Side-chain substitutions in a minibinder against a Colwellia Rap1a immunity protein

The target is a Rap1a immunity protein domain-containing protein from an unclassified Colwellia.

Target sequence: MKILIFLALLSTPFFSQAEAGGNELLERCQLAVDIFDGKELKEGSDWKAHSCVAYITGLTTMNSLYSSDEFKKKDNKYFCRPQGVTNSQAVRVVLKHLKNNPKDLHESRTFLAVLALREAFSCKV

Starting binder sequence: MDIFDFDPGSGDDLEQARAQLERGLELAASVDDPEARREVLAEGLFGIQEARELMAERRRRRR

All structures and effects on binding described here are computed predictions rather than measurements.

The first step evaluates the binder variant F4→Q + L54→G, and the predicted effect is inconsequential. In the binder's opening loop, F4 lies against target I35, F36, H50 and V53. Glutamine keeps only F36 of these, but binder I3 now meets I35 and F36, which may compensate. In the binder's second helix, glycine gives up nearly all of L54's packing on target Y78, T110 and V114. The starting design remains the incumbent, the best so far.

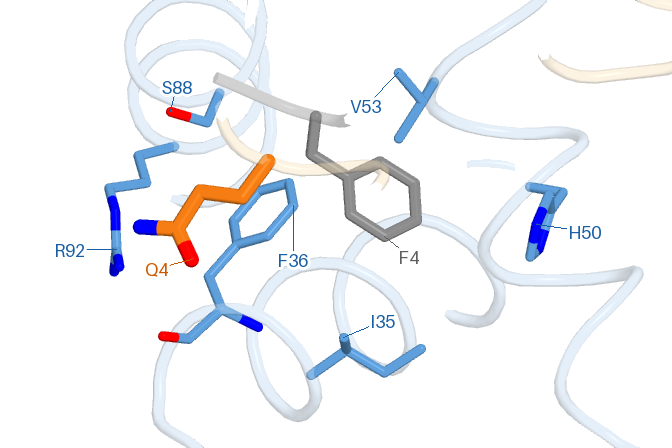
F4→Q, with the old side chain gray, the new one orange, and target residues, including I35, F36, H50 and V53, blue. Only one of the repeated predictions is pictured each time, with dashes for its possible hydrogen bonds; the text goes by what most predictions agree on, which may be fewer bonds.

With D13→P + R23→N, predicted affinity for the target rises. Both positions lie in the binder's first helix. Proline gives up a salt bridge to target K77 but touches S67 as well as S68, while asparagine hydrogen-bonds to target N87, which arginine only grazed. Proline often suits the start of a helix, and a short amide may fit N87 better, so either could be responsible. Both substitutions enter the incumbent.

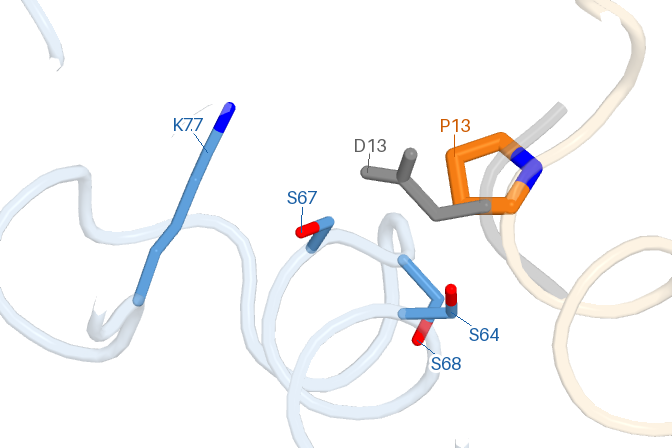
D13→P beside target S64, S67, S68 and K77.

For F4→I + Q20→M, modelled binding goes down. Isoleucine loses the ring's contact with target H50 and the backbone hydrogen bond to target S88. In the first helix, methionine still rests on target T60 and T61 but cannot reproduce glutamine's hydrogen bonds to T60, S64 and R81. This polar patch plausibly prefers an amide, although the two losses cannot be separated.

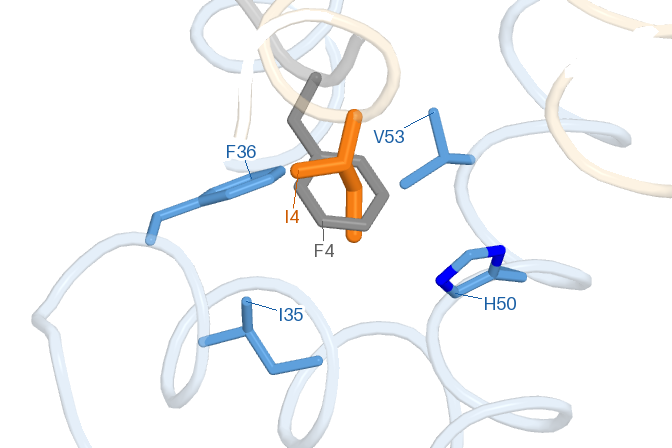
F4→I among target I35, F36, H50 and V53.

Grafting F4→Y + E50→A onto the incumbent loosens its predicted grip on the target. Tyrosine preserves the contacts of F4 and adds a hydrogen bond to target H50. In the second helix, alanine still touches target T110 but lacks glutamate's hydrogen bonds to Y55 and T110 and its salt bridge to target R109. The missing carboxylate is the likelier cause.

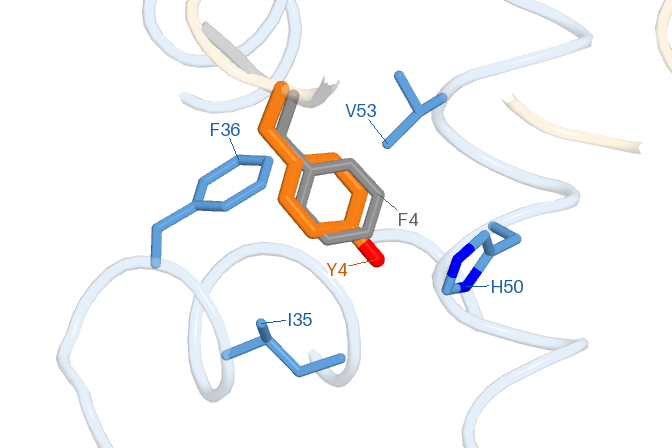
F4→Y among target I35, F36, H50 and V53.

Evaluated next, M1→W + I48→R is predicted to be strongly detrimental. Both positions keep their partners, target F36 for the binder's first residue and target G58 and M62 for position 48 in the second helix, so the contacts do not explain the drop. One possibility is the cost of holding a charged arginine against a largely nonpolar surface.

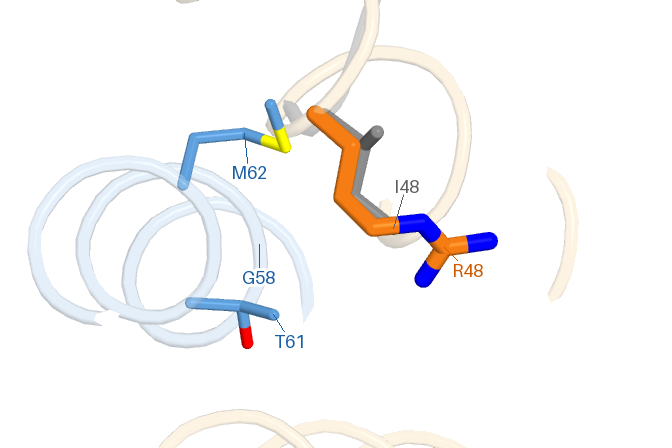
I48→R beside target G58, T61 and M62.

When the binder is modified through G9→S + L27→V, its computed affinity rises. In the opening loop, serine meets target Q83 where glycine had no lasting partner, although binder S10 loses that same contact. In the first helix, valine packs against target H50 and V53, whereas leucine lay on V53 and A54 with a backbone hydrogen bond to H50. Binder Q20 also gains a hydrogen bond to target N87, and the backbone of binder L21 one to target T61, suggesting a better-seated helix. The pair is carried forward, with the credit undivided.

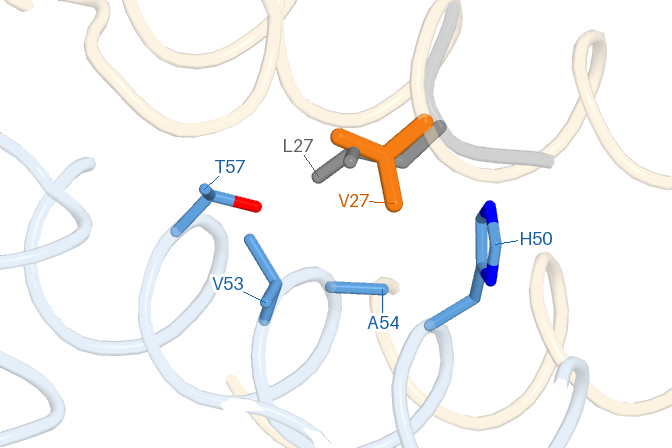
L27→V beside target H50, V53, A54 and T57.

In the case of A51→K + R52→K, predicted binding goes down sharply. The small A51 of the second helix sits against target L59 and M62. Lysine there extends to target N63, N76 and V114, but probably brings unwelcome bulk and charge into a hydrophobic site. Binder position 52 meanwhile leaves target M62 for L10, and binder L54 and M55 lose their packing on target Y78 and Y66, respectively.

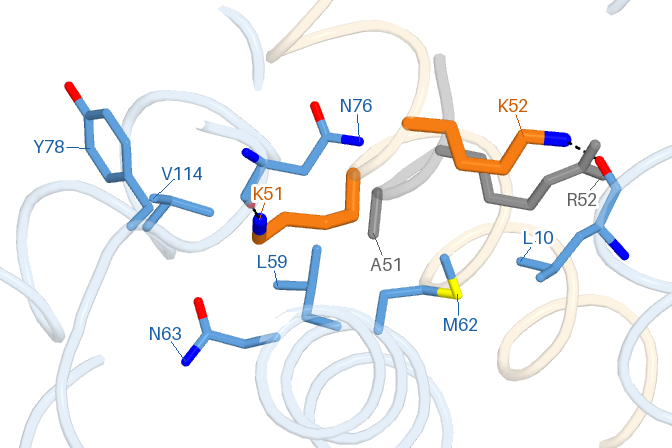
A51→K + R52→K with target L10, L59, M62, N63, N76 and V114.

Introducing P8→D + L54→I into the incumbent greatly weakens its modelled hold. Loop residue P8 rests on target R81, whereas aspartate finds no stable partner despite its complementary charge. Isoleucine retains target Y78 and T110 but loses V114. Since glycine at binder position 54 is tolerated in the first step, that lost contact alone is an unlikely explanation. Losing the rigid proline, or placing a β-branched residue in the helix, may matter more.

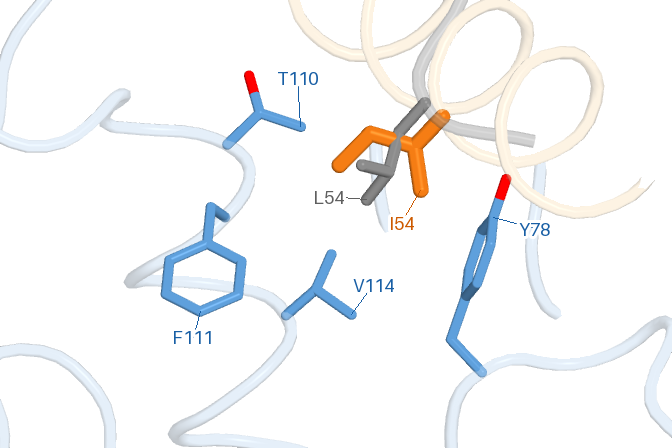
L54→I beside target Y78, T110, F111 and V114.

The computed verdict on V31→S + E50→K is strongly detrimental. In the incumbent, V31 in the loop between the helices touches target H50, and E50 bonds to target Y55, R109 and T110. The variant cannot be placed reliably on the target, so its contacts are unknown. Repulsion between lysine and R109 is a reasonable inference, though serine may contribute.

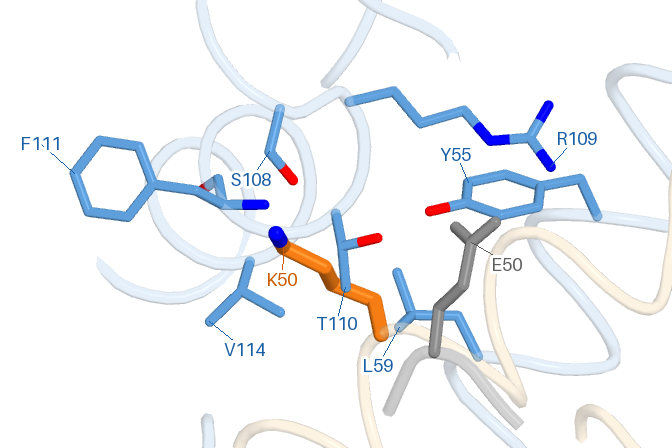
E50→K, laid onto the earlier design's pose, near target Y55, R109 and T110.

Through I48→L + E50→Q, the binder's expected affinity falls. Leucine keeps isoleucine's contacts with target G58 and M62. Glutamine, though close to glutamate in size, merely touches target T110, with neither the hydrogen bonds nor the salt bridge. This suggests that binder position 50 depends on charge as well as shape, although a cost from leucine is not excluded.

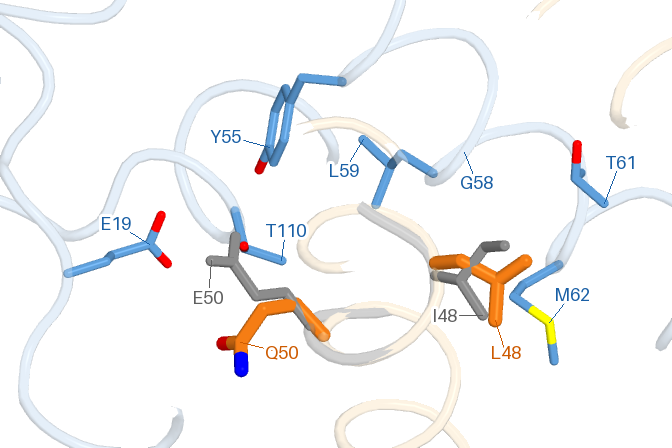
I48→L + E50→Q with target Y55, G58, M62 and T110.

For F4→Q + D5→V, computed binding goes down. Glutamine abandons the ring's packing and only brushes target V53, with binder I3 again moving in. Valine touches target T86 and S88 but loses aspartate's hydrogen bond to S88, and binder D7 and S9 come away from target G84 and Q83. As F4→Q is tolerated in the first step, the loop may be suffering from D5→V or from losing adjacent anchors together.

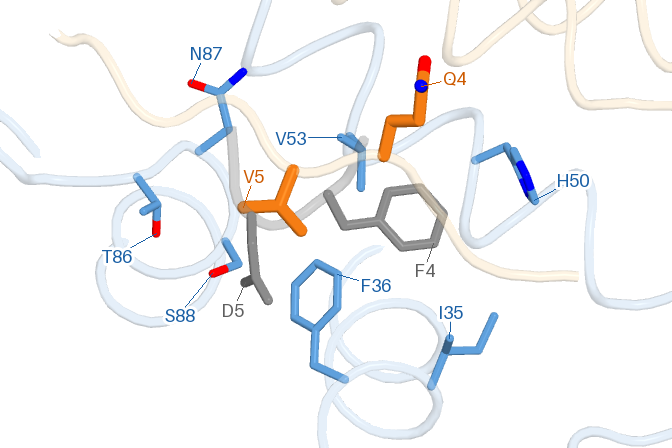
F4→Q + D5→V with target I35, F36, H50, V53, T86 and S88.

Grafting E43→W + G44→L onto the incumbent leaves its predicted grip essentially unchanged. In the second helix, E43 forms salt bridges with target R28 and R109. Tryptophan instead spreads over both arginines and target E24, S51 and Y55, while leucine settles on target A54, which glycine hardly reached. Added packing may offset the lost charge pairs, and the incumbent is retained.

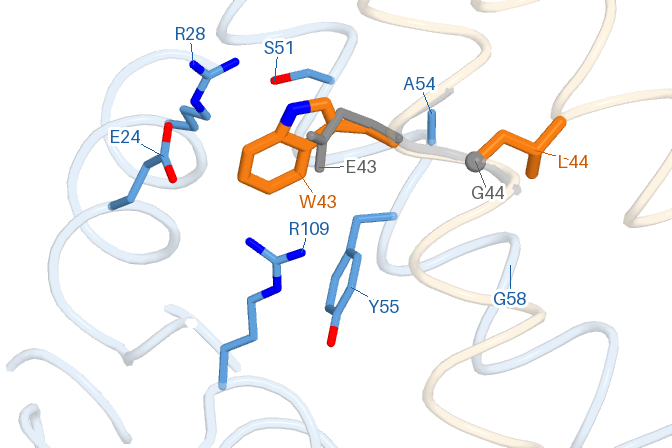
E43→W + G44→L with target E24, R28, S51, A54, Y55 and R109.

Assessed in turn, V40→Y + R59→T is predicted to be highly detrimental. Both lie in the second helix, where V40 fits against target W47, H50 and S51. Tyrosine keeps H50 but exchanges the others for A54, as though too large for the site, and binder F4 loses target I35. Threonine also drops arginine's hydrogen bond to target N76, so the cause may be shared.

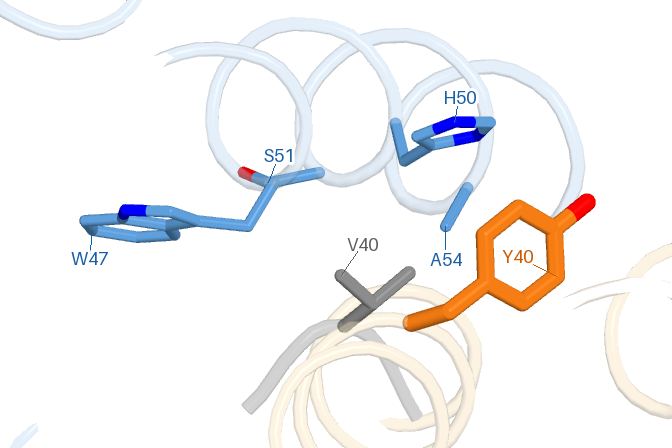
V40→Y beside target W47, H50, S51 and A54.

When the binder is altered through L14→F + E43→S, its modelled affinity holds steady. Position 14 in the first helix moves from target S68 to L65, and serine keeps target S51 while losing both salt bridges. Together with the tryptophan variant, this suggests that the charge of binder E43 is dispensable. Neither substitution is kept.

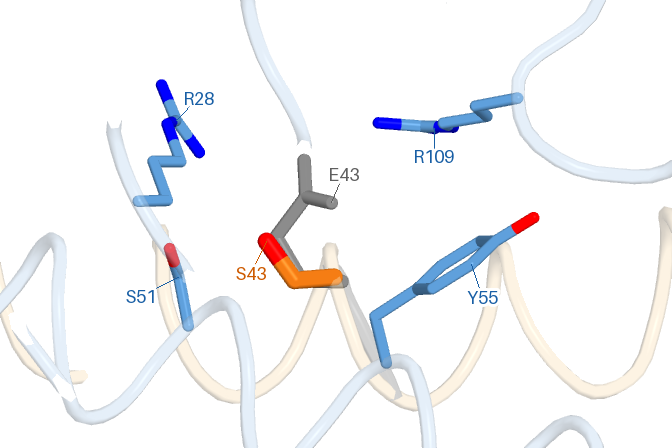
E43→S beside target R28, S51, Y55 and R109.

With V27→L + S30→G, predicted binding goes down. Leucine returns to its earlier contacts with target H50, V53 and A54, and binder L21 loses its backbone hydrogen bond to target T61. Glycine removes serine's hydrogen bond to H50 and may destabilize the end of the first helix. The result fits a preference for valine at binder position 27 without isolating it.

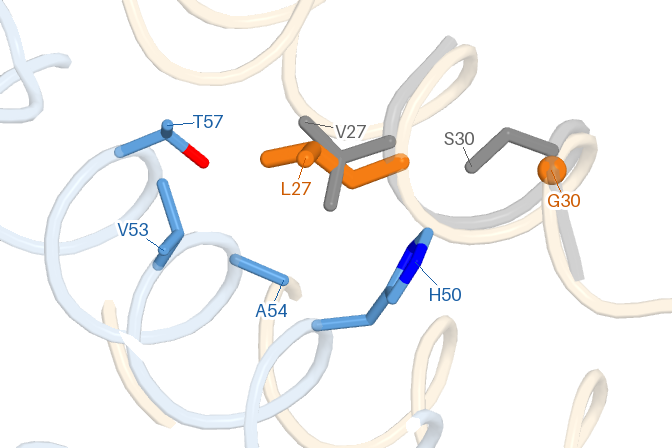
V27→L + S30→G with target H50, V53, A54 and T57.

Adding F4→Y + E50→R to the incumbent greatly loosens its computed grip. Tyrosine again keeps the ring's contacts and hydrogen-bonds to target H50. Arginine finds a salt bridge with target E19 but forfeits glutamate's bonds to target Y55, R109 and T110. Charge reversal is the probable cause, though tyrosine is never tested apart from a change at binder position 50.

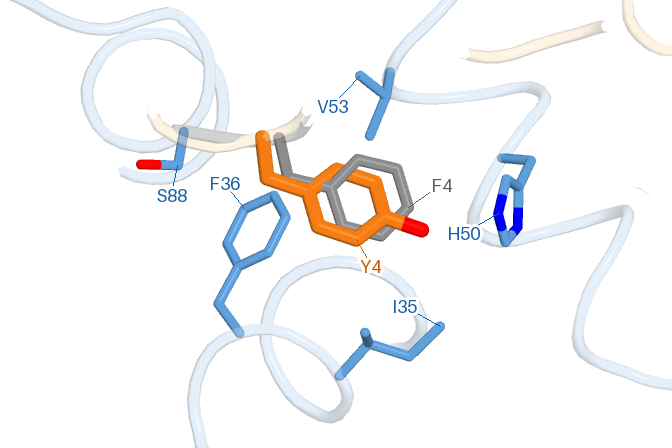
F4→Y with target I35, F36, H50, V53 and S88.

The best design overall carries G9→S + D13→P + R23→N + L27→V. It is predicted to bind far better than the starting design, with a confidently modelled interface.

Final binder sequence: MDIFDFDPSSGDPLEQARAQLENGLEVAASVDDPEARREVLAEGLFGIQEARELMAERRRRRR

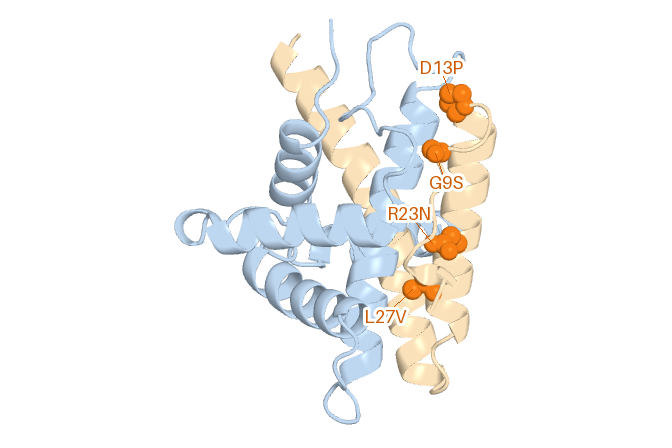
The whole final complex, with the target pale blue, the binder pale orange and side chains that differ from the start as orange spheres.

Because every step pairs substitutions, preferences at single positions remain inferences. The predictions most consistently favor glutamate at binder position 50, facing target Y55, R109 and T110: variants with neutral replacements fare worse, and those with positive ones far worse. Elsewhere on the second helix they favor compact nonpolar side chains, with V40 against target W47, H50 and S51, and I48 and A51 against target G58, L59 and M62.

On the binder's first helix, the predictions favor proline at 13, hydrogen-bonding amides at 20 and 23 near target T60 and N87, and valine at 27 with serine at 30 beside target H50. In the opening loop they favor D5, P8 and S9 along the target stretch from R81 to S88. Binder F4 covers target I35 and F36, though a neighbor can apparently stand in for it, and binder position 43 accepts very different side chains. The changes to avoid, on these predictions, are positive charge at binder positions 48, 50 and 51, a bulky ring at 40, and nonpolar replacements for the hydrogen-bonding residues at 5 and 20.